Client: What is the target, and where does the nanobody sit?

Consultant: It is an acylphosphatase from Blautia, possibly just one domain. The modelled site spans a helical face and neighbouring strands and loops.

Client: Here are the sequences, each numbered sequentially rather than by an antibody scheme.

Target: MLWKKLRERSWRGFQEINADGYGENDMGTKIRRGFSFWGRVQGVGFRYKMYYLAQKYNATGWVQNECNGSVTAQVQGEEVSIDMILQALFHDRYISIEQMDVKELPLVEDERKFSMRN

Starting nanobody: QVQLQESGGGLVQAGGSLRLSCAGSGRTFSKVNTAWFRQAPGKEREFVSSISYFLGNTVYRDSVKGRFTIARDNAANAVYLQMNSLKPEDTAVYYCAAWSVKEAFMYWGQGTQVTVSS

Folding the sequences together gives this model.
């Protein structure tokens, strides 16, 4: 079940959870987050899956393998979109995220794509 | 920094039940995603179940569907994993993890041992 599809089809009176940030008029607000992922994250289709999920949830940014064995990413979009991407990555059969770091980043204006970098 | 505390692990015979608890301090669980992972000795950590703060959506690893139930108790600021019909292959250290895209964090608990004997 996709949160974004349900929320996009919902009436204004149908708000899923009156949770912090979504019940307070920041619906539709874009944020940008940087991620570092550690574990079994390279050679398991991680970048391709994140690229696919970013298209699905209308997020922009990039994902990249690092020489130290981690995967890094910057993801820009609505909070719920980024959250759906992370949940799908954690559910994956072949990806094993053992550590994740998250940081706030400034928005990148006019970013329209999500790219796989090396 | 670490604000998660797991409890409820132990030794149980196959077919038995256990209820794991993950209690948070300093953070409201209604504003974070929570998940259970498990790791058996010499194996990779694997996803077990999650509950999102959006609508309280739940997801389960296929091998635990119908046997395990995740639930959030906002009043107690805790998340529970009810484990029924336990099997020896469920033997592992179970970890609680919590993350927020909005607040840009992820934390892991220290784990609780579950041992299922024949």
């Amino acid at each position: 079940m996709l949160w974004k599809k349900l929320r996009e089809r919902s009436w204004r009176g149908f708000q899923e959870i009156n949770a912090d940030g979504y019940g307070e008029n920041d619906m539709g607000t874009k944020i940008r987050r940087g991620f570092s992922f550690w574990g079994r994250v390279q050679g398991v289709g991680f970048r391709y899956k994140m690229y696919y999920l970013a298209q699905k949830y209308n997020a922009t940014g990039w994902v990249q393998n690092e020489c130290n064995g981690s995967v890094t990413a910057q993801v820009q979009g609505e909070e719920v979109s980024i959250d759906m991407i992370l949940q799908a990555l954690f559910h994956d059969r072949y990806i094993s995220i053992e550590q994740m770091d998250v940081k706030e980043l400034p928005l990148v204006e006019d970013e329209r794509k999500f790219s796989m970098r090396n | 920094q670490v604000q998660l505390q797991e409890s409820g692990g132990g030794l149980v015979q196959a077919g038995g039940s256990l209820r794991l608890s993950c209690a948070g301090s300093g953070r409201t669980f209604s504003k974070v995603n929570t998940a259970w992972f498990r790791q058996a000795p010499g194996k990779e950590r694997e996803f077990v179940s999650s509950i999102s703060y959006f609508l309280g959506n739940t997801v389960y690893r296929d091998s635990v569907k119908g046997r395990f139930t995740i639930a959030r108790d906002n009043a107690a600021n805790a998340v529970y994993l009810q484990m029924n019909s336990l099997k020896p292959e469920d033997t592992a250290v179970y970890y609680c993890a919590a993350w927020s895209v909005k607040e840009a964090f992820m934390y892991w608990g220290q784990g609780t041992q579950v041992t299922v004997s024949s």

Consultant: All structures here, and all verdicts on whether binding rises, falls or holds, are computed rather than measured.

Client: What about the nanobody's serine 50 to histidine, in CDR2?

Consultant: Ser50 has no steady target contact. The mutant is a far poorer predicted binder. Histidine meets target Gln87, but the pose shifts and nanobody Phe54 loses target Glu79 and Asp83, suggesting crowding.

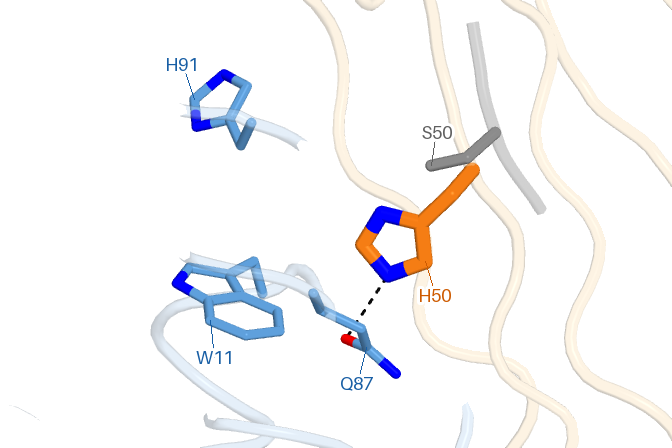
Serine 50 to histidine near target Gln87 and His91, with the old side chain gray, the new orange and target residues blue. Dashes in these pictures mark polar contacts in a single prediction; the text follows the consensus of the predictions, so the two can differ.

Client: And asparagine 33 to leucine, in CDR1?

Consultant: Asn33 hydrogen-bonds to target Asp83 and Gln87. Predicted binding is sharply reduced, and no reliable pose emerges. Leucine's side chain cannot make those bonds, which probably matters.

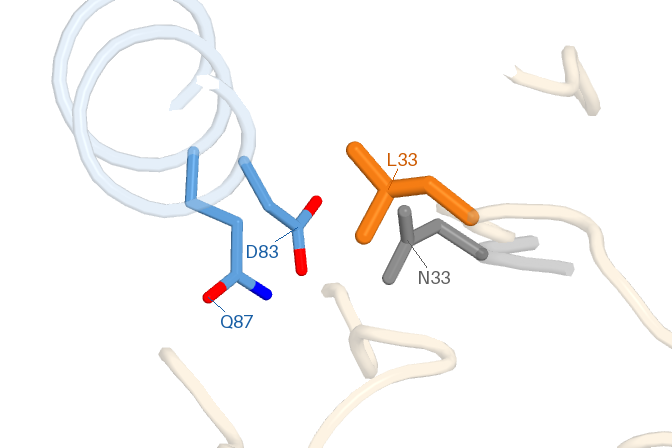
Asparagine 33 to leucine, with target Asp83 and Gln87.

Client: Serine 30 to glutamine, in CDR1, with serine 50 to proline?

Consultant: Neither serine touches the target consistently. This mutant ranks far worse and cannot be placed confidently. Proline might distort the backbone, but the mutations' effects are inseparable.

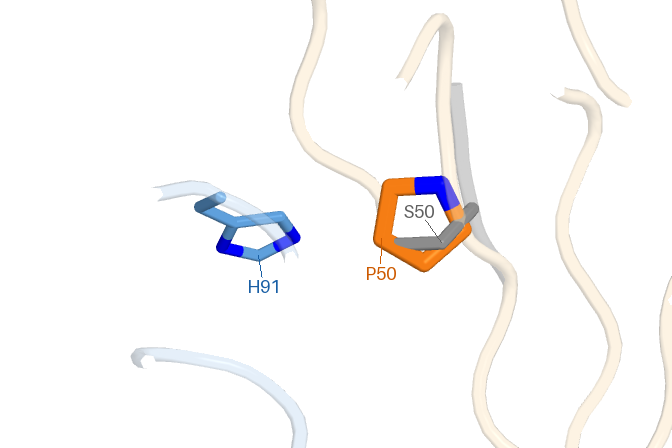
Serine 50 to proline, overlaid on the earlier pose near target His91.

Client: Tyrosine 53 to lysine, in CDR2?

Consultant: Tyr53 hydrogen-bonds to target Glu79. Predicted binding is improved, making this the current lead. Lysine forms a salt bridge with Glu79, so a positive charge seems to suit this acidic patch.

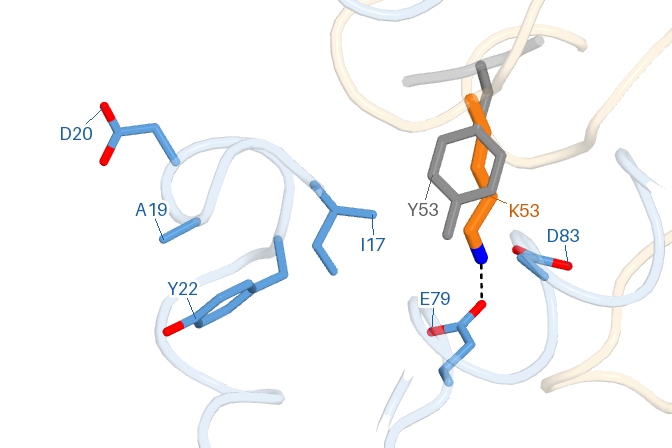
Tyrosine 53 to lysine, with target Asp20, Glu79 and Asp83.

Client: How about leucine 55 to asparagine, in CDR2, plus lysine 102 to tyrosine, in CDR3?

Consultant: Leu55 has no steady partner. Lys102 salt-bridges target Asp26, rests against Glu79 and makes a backbone hydrogen bond with Arg33. By the model, the mutant is much less likely to bind. Its pose is uncertain; losing the charge is a plausible cause, though neither mutation is isolated.

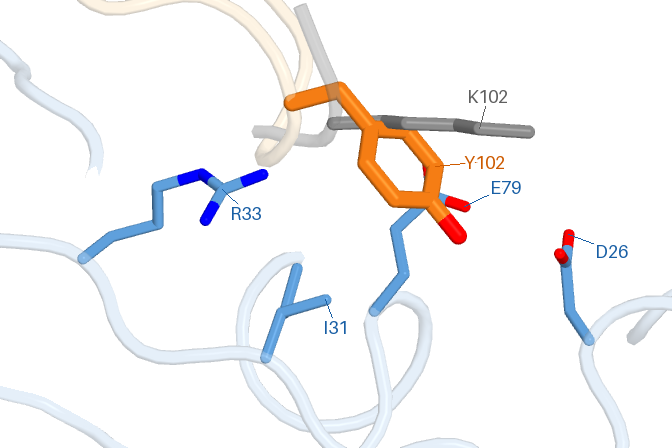
Lysine 102 to tyrosine, overlaid on the earlier pose near target Asp26 and Glu79.

Client: Valine 59 to isoleucine, in CDR2, with methionine 106 to phenylalanine, in CDR3?

Consultant: Val59 lies against target His91, and Met106 against Phe90 and Met100. The pair gives a better predicted binder and becomes the current lead. Both positions keep their partners, perhaps filling the space more snugly, though neither earns individual credit. Nanobody Ser50 and Trp99 now reach target Gln87, and Trp108 bonds to the backbone of target Glu98.

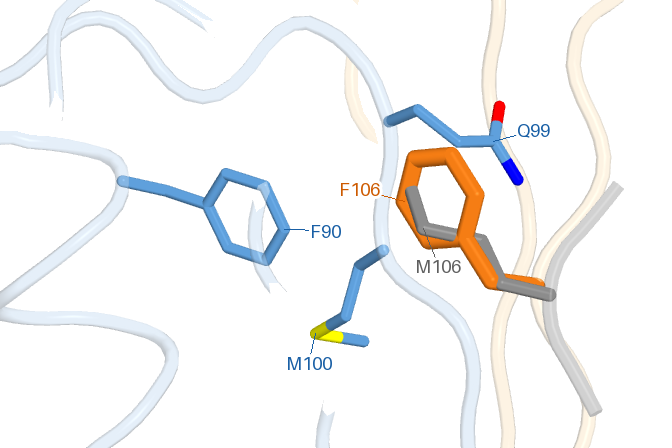
Methionine 106 to phenylalanine, with target Phe90 and Met100.

Client: Phenylalanine 54 to lysine and asparagine 57 to lysine, both in CDR2?

Consultant: Phe54 nestles among target Tyr22, Glu79, Val80 and Asp83, while Asn57 has no regular contact. The mutant ranks worse. Lys54 touches only target Gly21, Lys57 meets Ile17, and nanobody Ser50 loses its bond. Giving up the ring's packing may contribute.

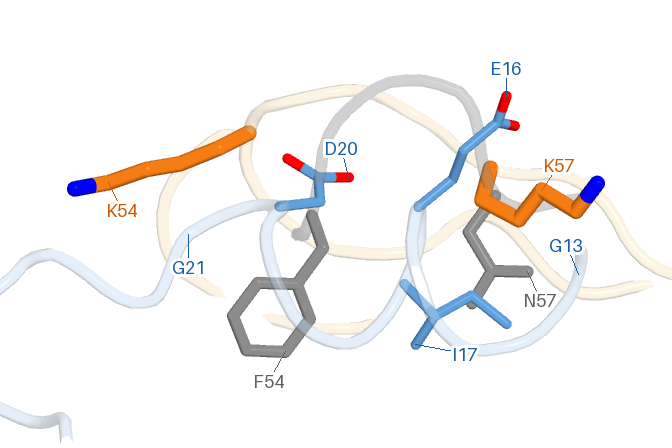
Phenylalanine 54 to lysine and asparagine 57 to lysine, with target Ile17 and Gly21.

Client: Lysine 102 to arginine?

Consultant: Lys102 still engages target Asp26, Arg33 and Glu79. Predicted binding is essentially unchanged, so lysine stays. Arginine keeps those contacts and adds a salt bridge to Glu79; either positive side chain apparently serves.

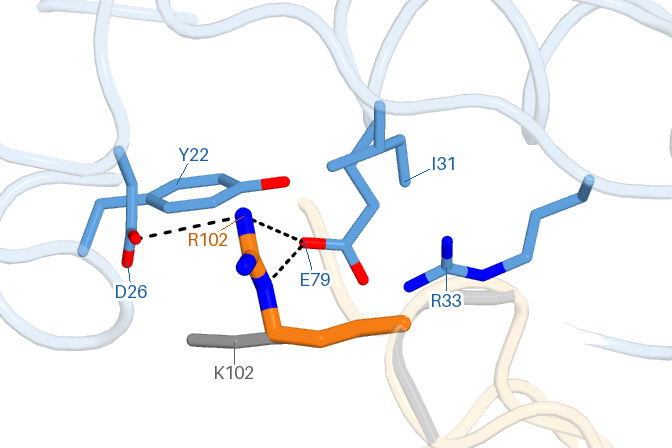
Lysine 102 to arginine, with target Asp26, Arg33 and Glu79.

Client: Asparagine 33 to serine?

Consultant: In the current lead, Asn33 hydrogen-bonds to target Asp83. The mutant is more likely to bind, by the model, and takes over as the current lead. Serine keeps that bond, nanobody Ser52 and Trp99 also bond to Asp83, and Asn57 meets target Met84, although nanobody Arg45 loses its backbone bond with target Ser96. A smaller polar residue may let its neighbours settle closer.

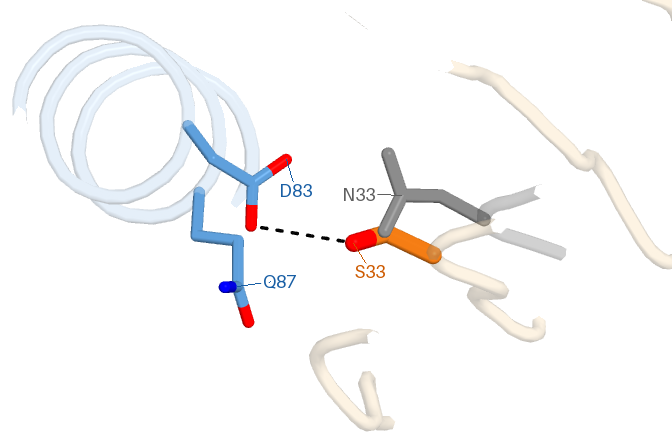
Asparagine 33 to serine, with target Asp83 and Gln87.

Client: Asparagine 57 to tryptophan?

Consultant: Asn57 now rests on target Met84. The mutant ranks about the same and is not kept. Tryptophan touches both Met84 and target Ile17, suggesting spare room but little reward for filling it.

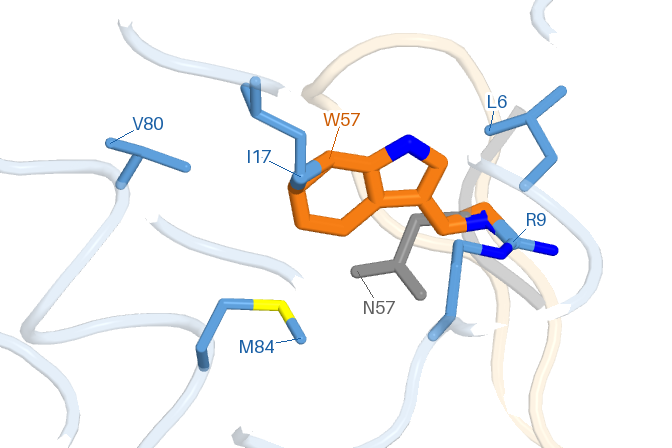
Asparagine 57 to tryptophan, with target Ile17 and Met84.

Client: Serine 50 to tyrosine, together with phenylalanine 54 to leucine?

Consultant: Ser50 hydrogen-bonds to target Gln87, and Phe54 occupies its patch around target Tyr22 and Val80. Predicted binding is greatly reduced. Tyr50 bonds to target Asp83 and presses on Gln87, Leu54 touches Ile17 and Tyr22, and the pose moves, breaking nanobody Ser52's bond to Asp83. Bulk at 50 could explain this, as with histidine, but so could the missing ring at 54.

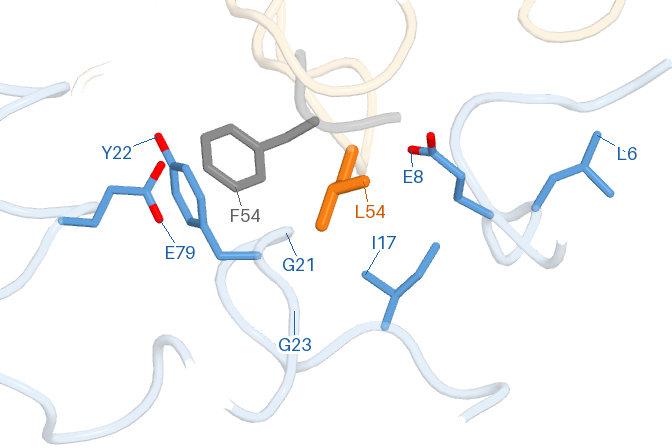
Phenylalanine 54 to leucine, with target Ile17 and Tyr22.

Client: Serine 33 to methionine, with phenylalanine 54 to tyrosine?

Consultant: Ser33 bonds to target Asp83, which Phe54 also touches, along with Tyr22, Glu79 and Val80. The result is a poorer predicted binder. Tyr54 gains hydrogen bonds to target Asp83 and the Val80 backbone, but Met33 merely leans on Asp83, the pose shifts and nanobody Ser52 loses its bond. Methionine may be responsible, though tyrosine is untested alone.

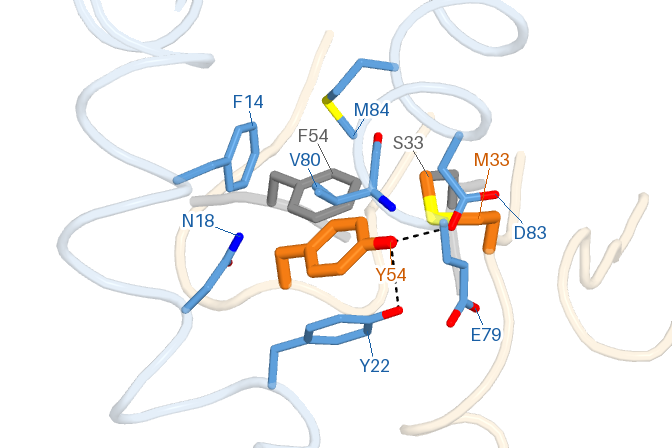
Phenylalanine 54 to tyrosine and serine 33 to methionine, with target Tyr22, Val80 and Asp83.

Client: Leucine 55 to glutamate?

Consultant: Leu55 now touches target Ile17. Predicted binding holds roughly level, and leucine stays. Glutamate finds no steady partner and the pose shifts, so the Ile17 contact appears dispensable.

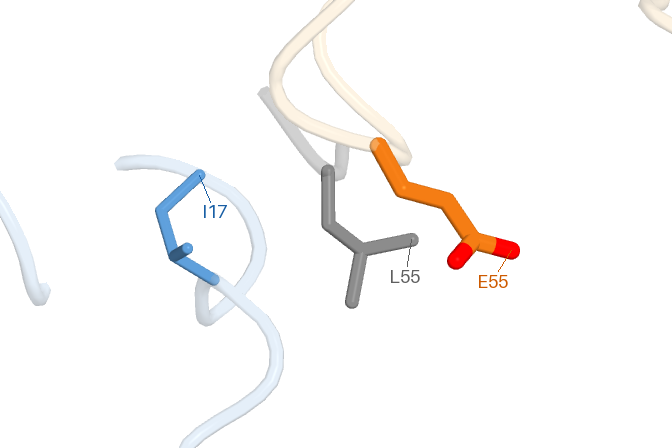
Leucine 55 to glutamate, with target Ile17.

Client: Asparagine 57 to leucine?

Consultant: Asn57 sits against target Met84. This is a comparable predicted binder, leaving the current lead in place. Leucine touches target Ser10 and Met84, and nanobody Ser52 gains a bond to target Gln87. Again, extra contacts here seem to count for little.

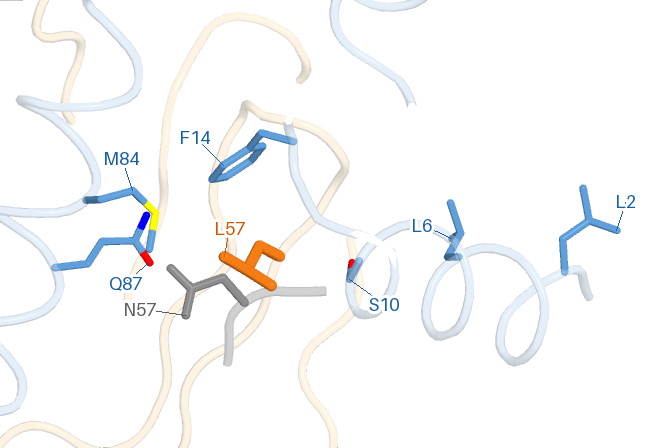
Asparagine 57 to leucine, with target Ser10, Met84 and Gln87.

Client: Serine 33 to arginine?

Consultant: Ser33 hydrogen-bonds to target Asp83. The mutant ranks far worse. Arginine salt-bridges Asp83 and touches target Gln87, but the pose moves. Nanobody Ser52 and Phe54 lose Asp83, and Glu44 loses its salt bridge to target Arg40. Size probably outweighs the favorable charge.

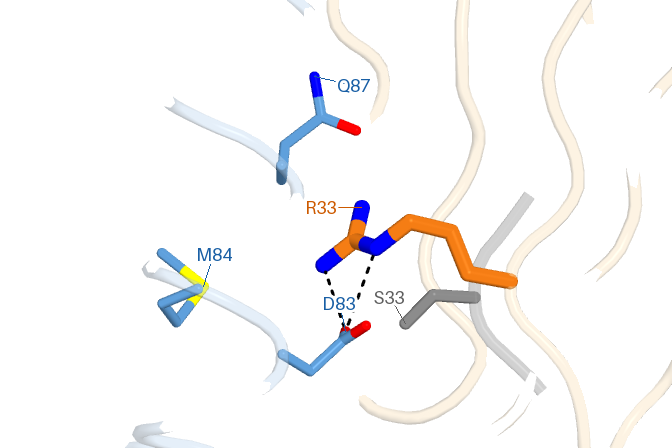
Serine 33 to arginine, with target Asp83 and Gln87.

Client: Serine 52 to lysine, in CDR2, with phenylalanine 54 to proline?

Consultant: Both original residues contact target Asp83, Ser52 by a hydrogen bond and Phe54 as part of its wider patch. The model makes this mutant far less likely to bind. In a shifted pose, Lys52 meets target Gln87 and Pro54 only Gly21. Either lost grip on Asp83 could contribute.

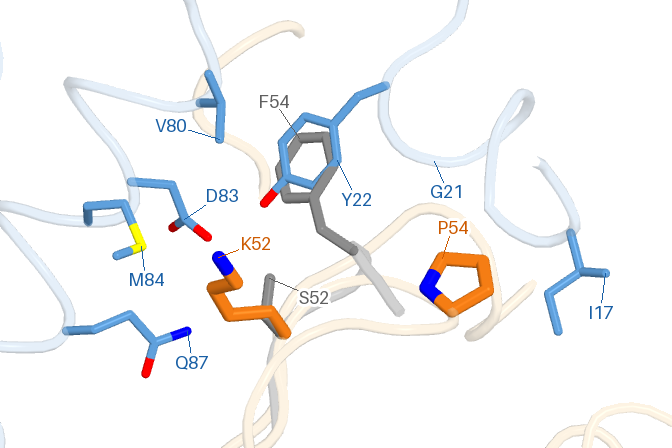
Phenylalanine 54 to proline and serine 52 to lysine, with target Gly21, Asp83 and Gln87.

Client: Which design comes out best?

Consultant: The one carrying asparagine 33 to serine, tyrosine 53 to lysine, valine 59 to isoleucine and methionine 106 to phenylalanine. It is a far better predicted binder than the start, with a confidently modelled interface.

Its sequence: QVQLQESGGGLVQAGGSLRLSCAGSGRTFSKVSTAWFRQAPGKEREFVSSISKFLGNTIYRDSVKGRFTIARDNAANAVYLQMNSLKPEDTAVYYCAAWSVKEAFFYWGQGTQVTVSS

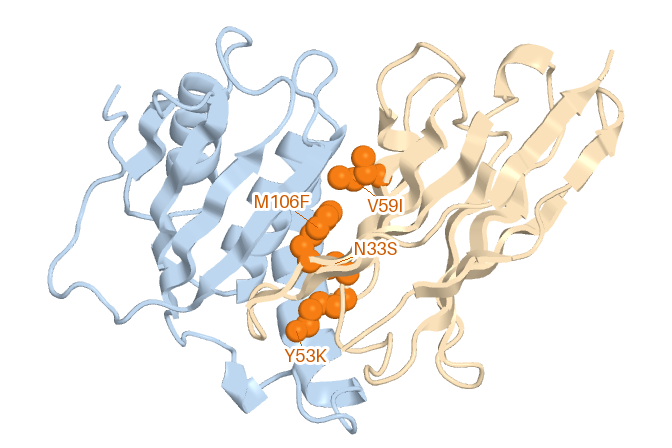
The final complex, with the target pale blue, the nanobody pale orange and mutated side chains as orange spheres.

Client: So what does this target want?

Consultant: The predictions favor small polar residues at nanobody positions 33, 50 and 52, hydrogen-bonding to target Asp83 and Gln87. They favor positive charge at 53 and 102, facing target Glu79 and Asp26, and hydrophobic packing from Ile59 and Phe106 against target His91, Phe90 and Met100. Nanobody Phe37, Phe47, Trp99 and Val101 also line the interface, but are untested.

Phenylalanine looks safest at 54, although its replacements all come paired with other mutations. Positions 55 and 57 appear tolerant. Avoid bulk at 33 and 50, and nonpolar residues at 33: in these models, a new contact is worth little if it disturbs the network around target Asp83.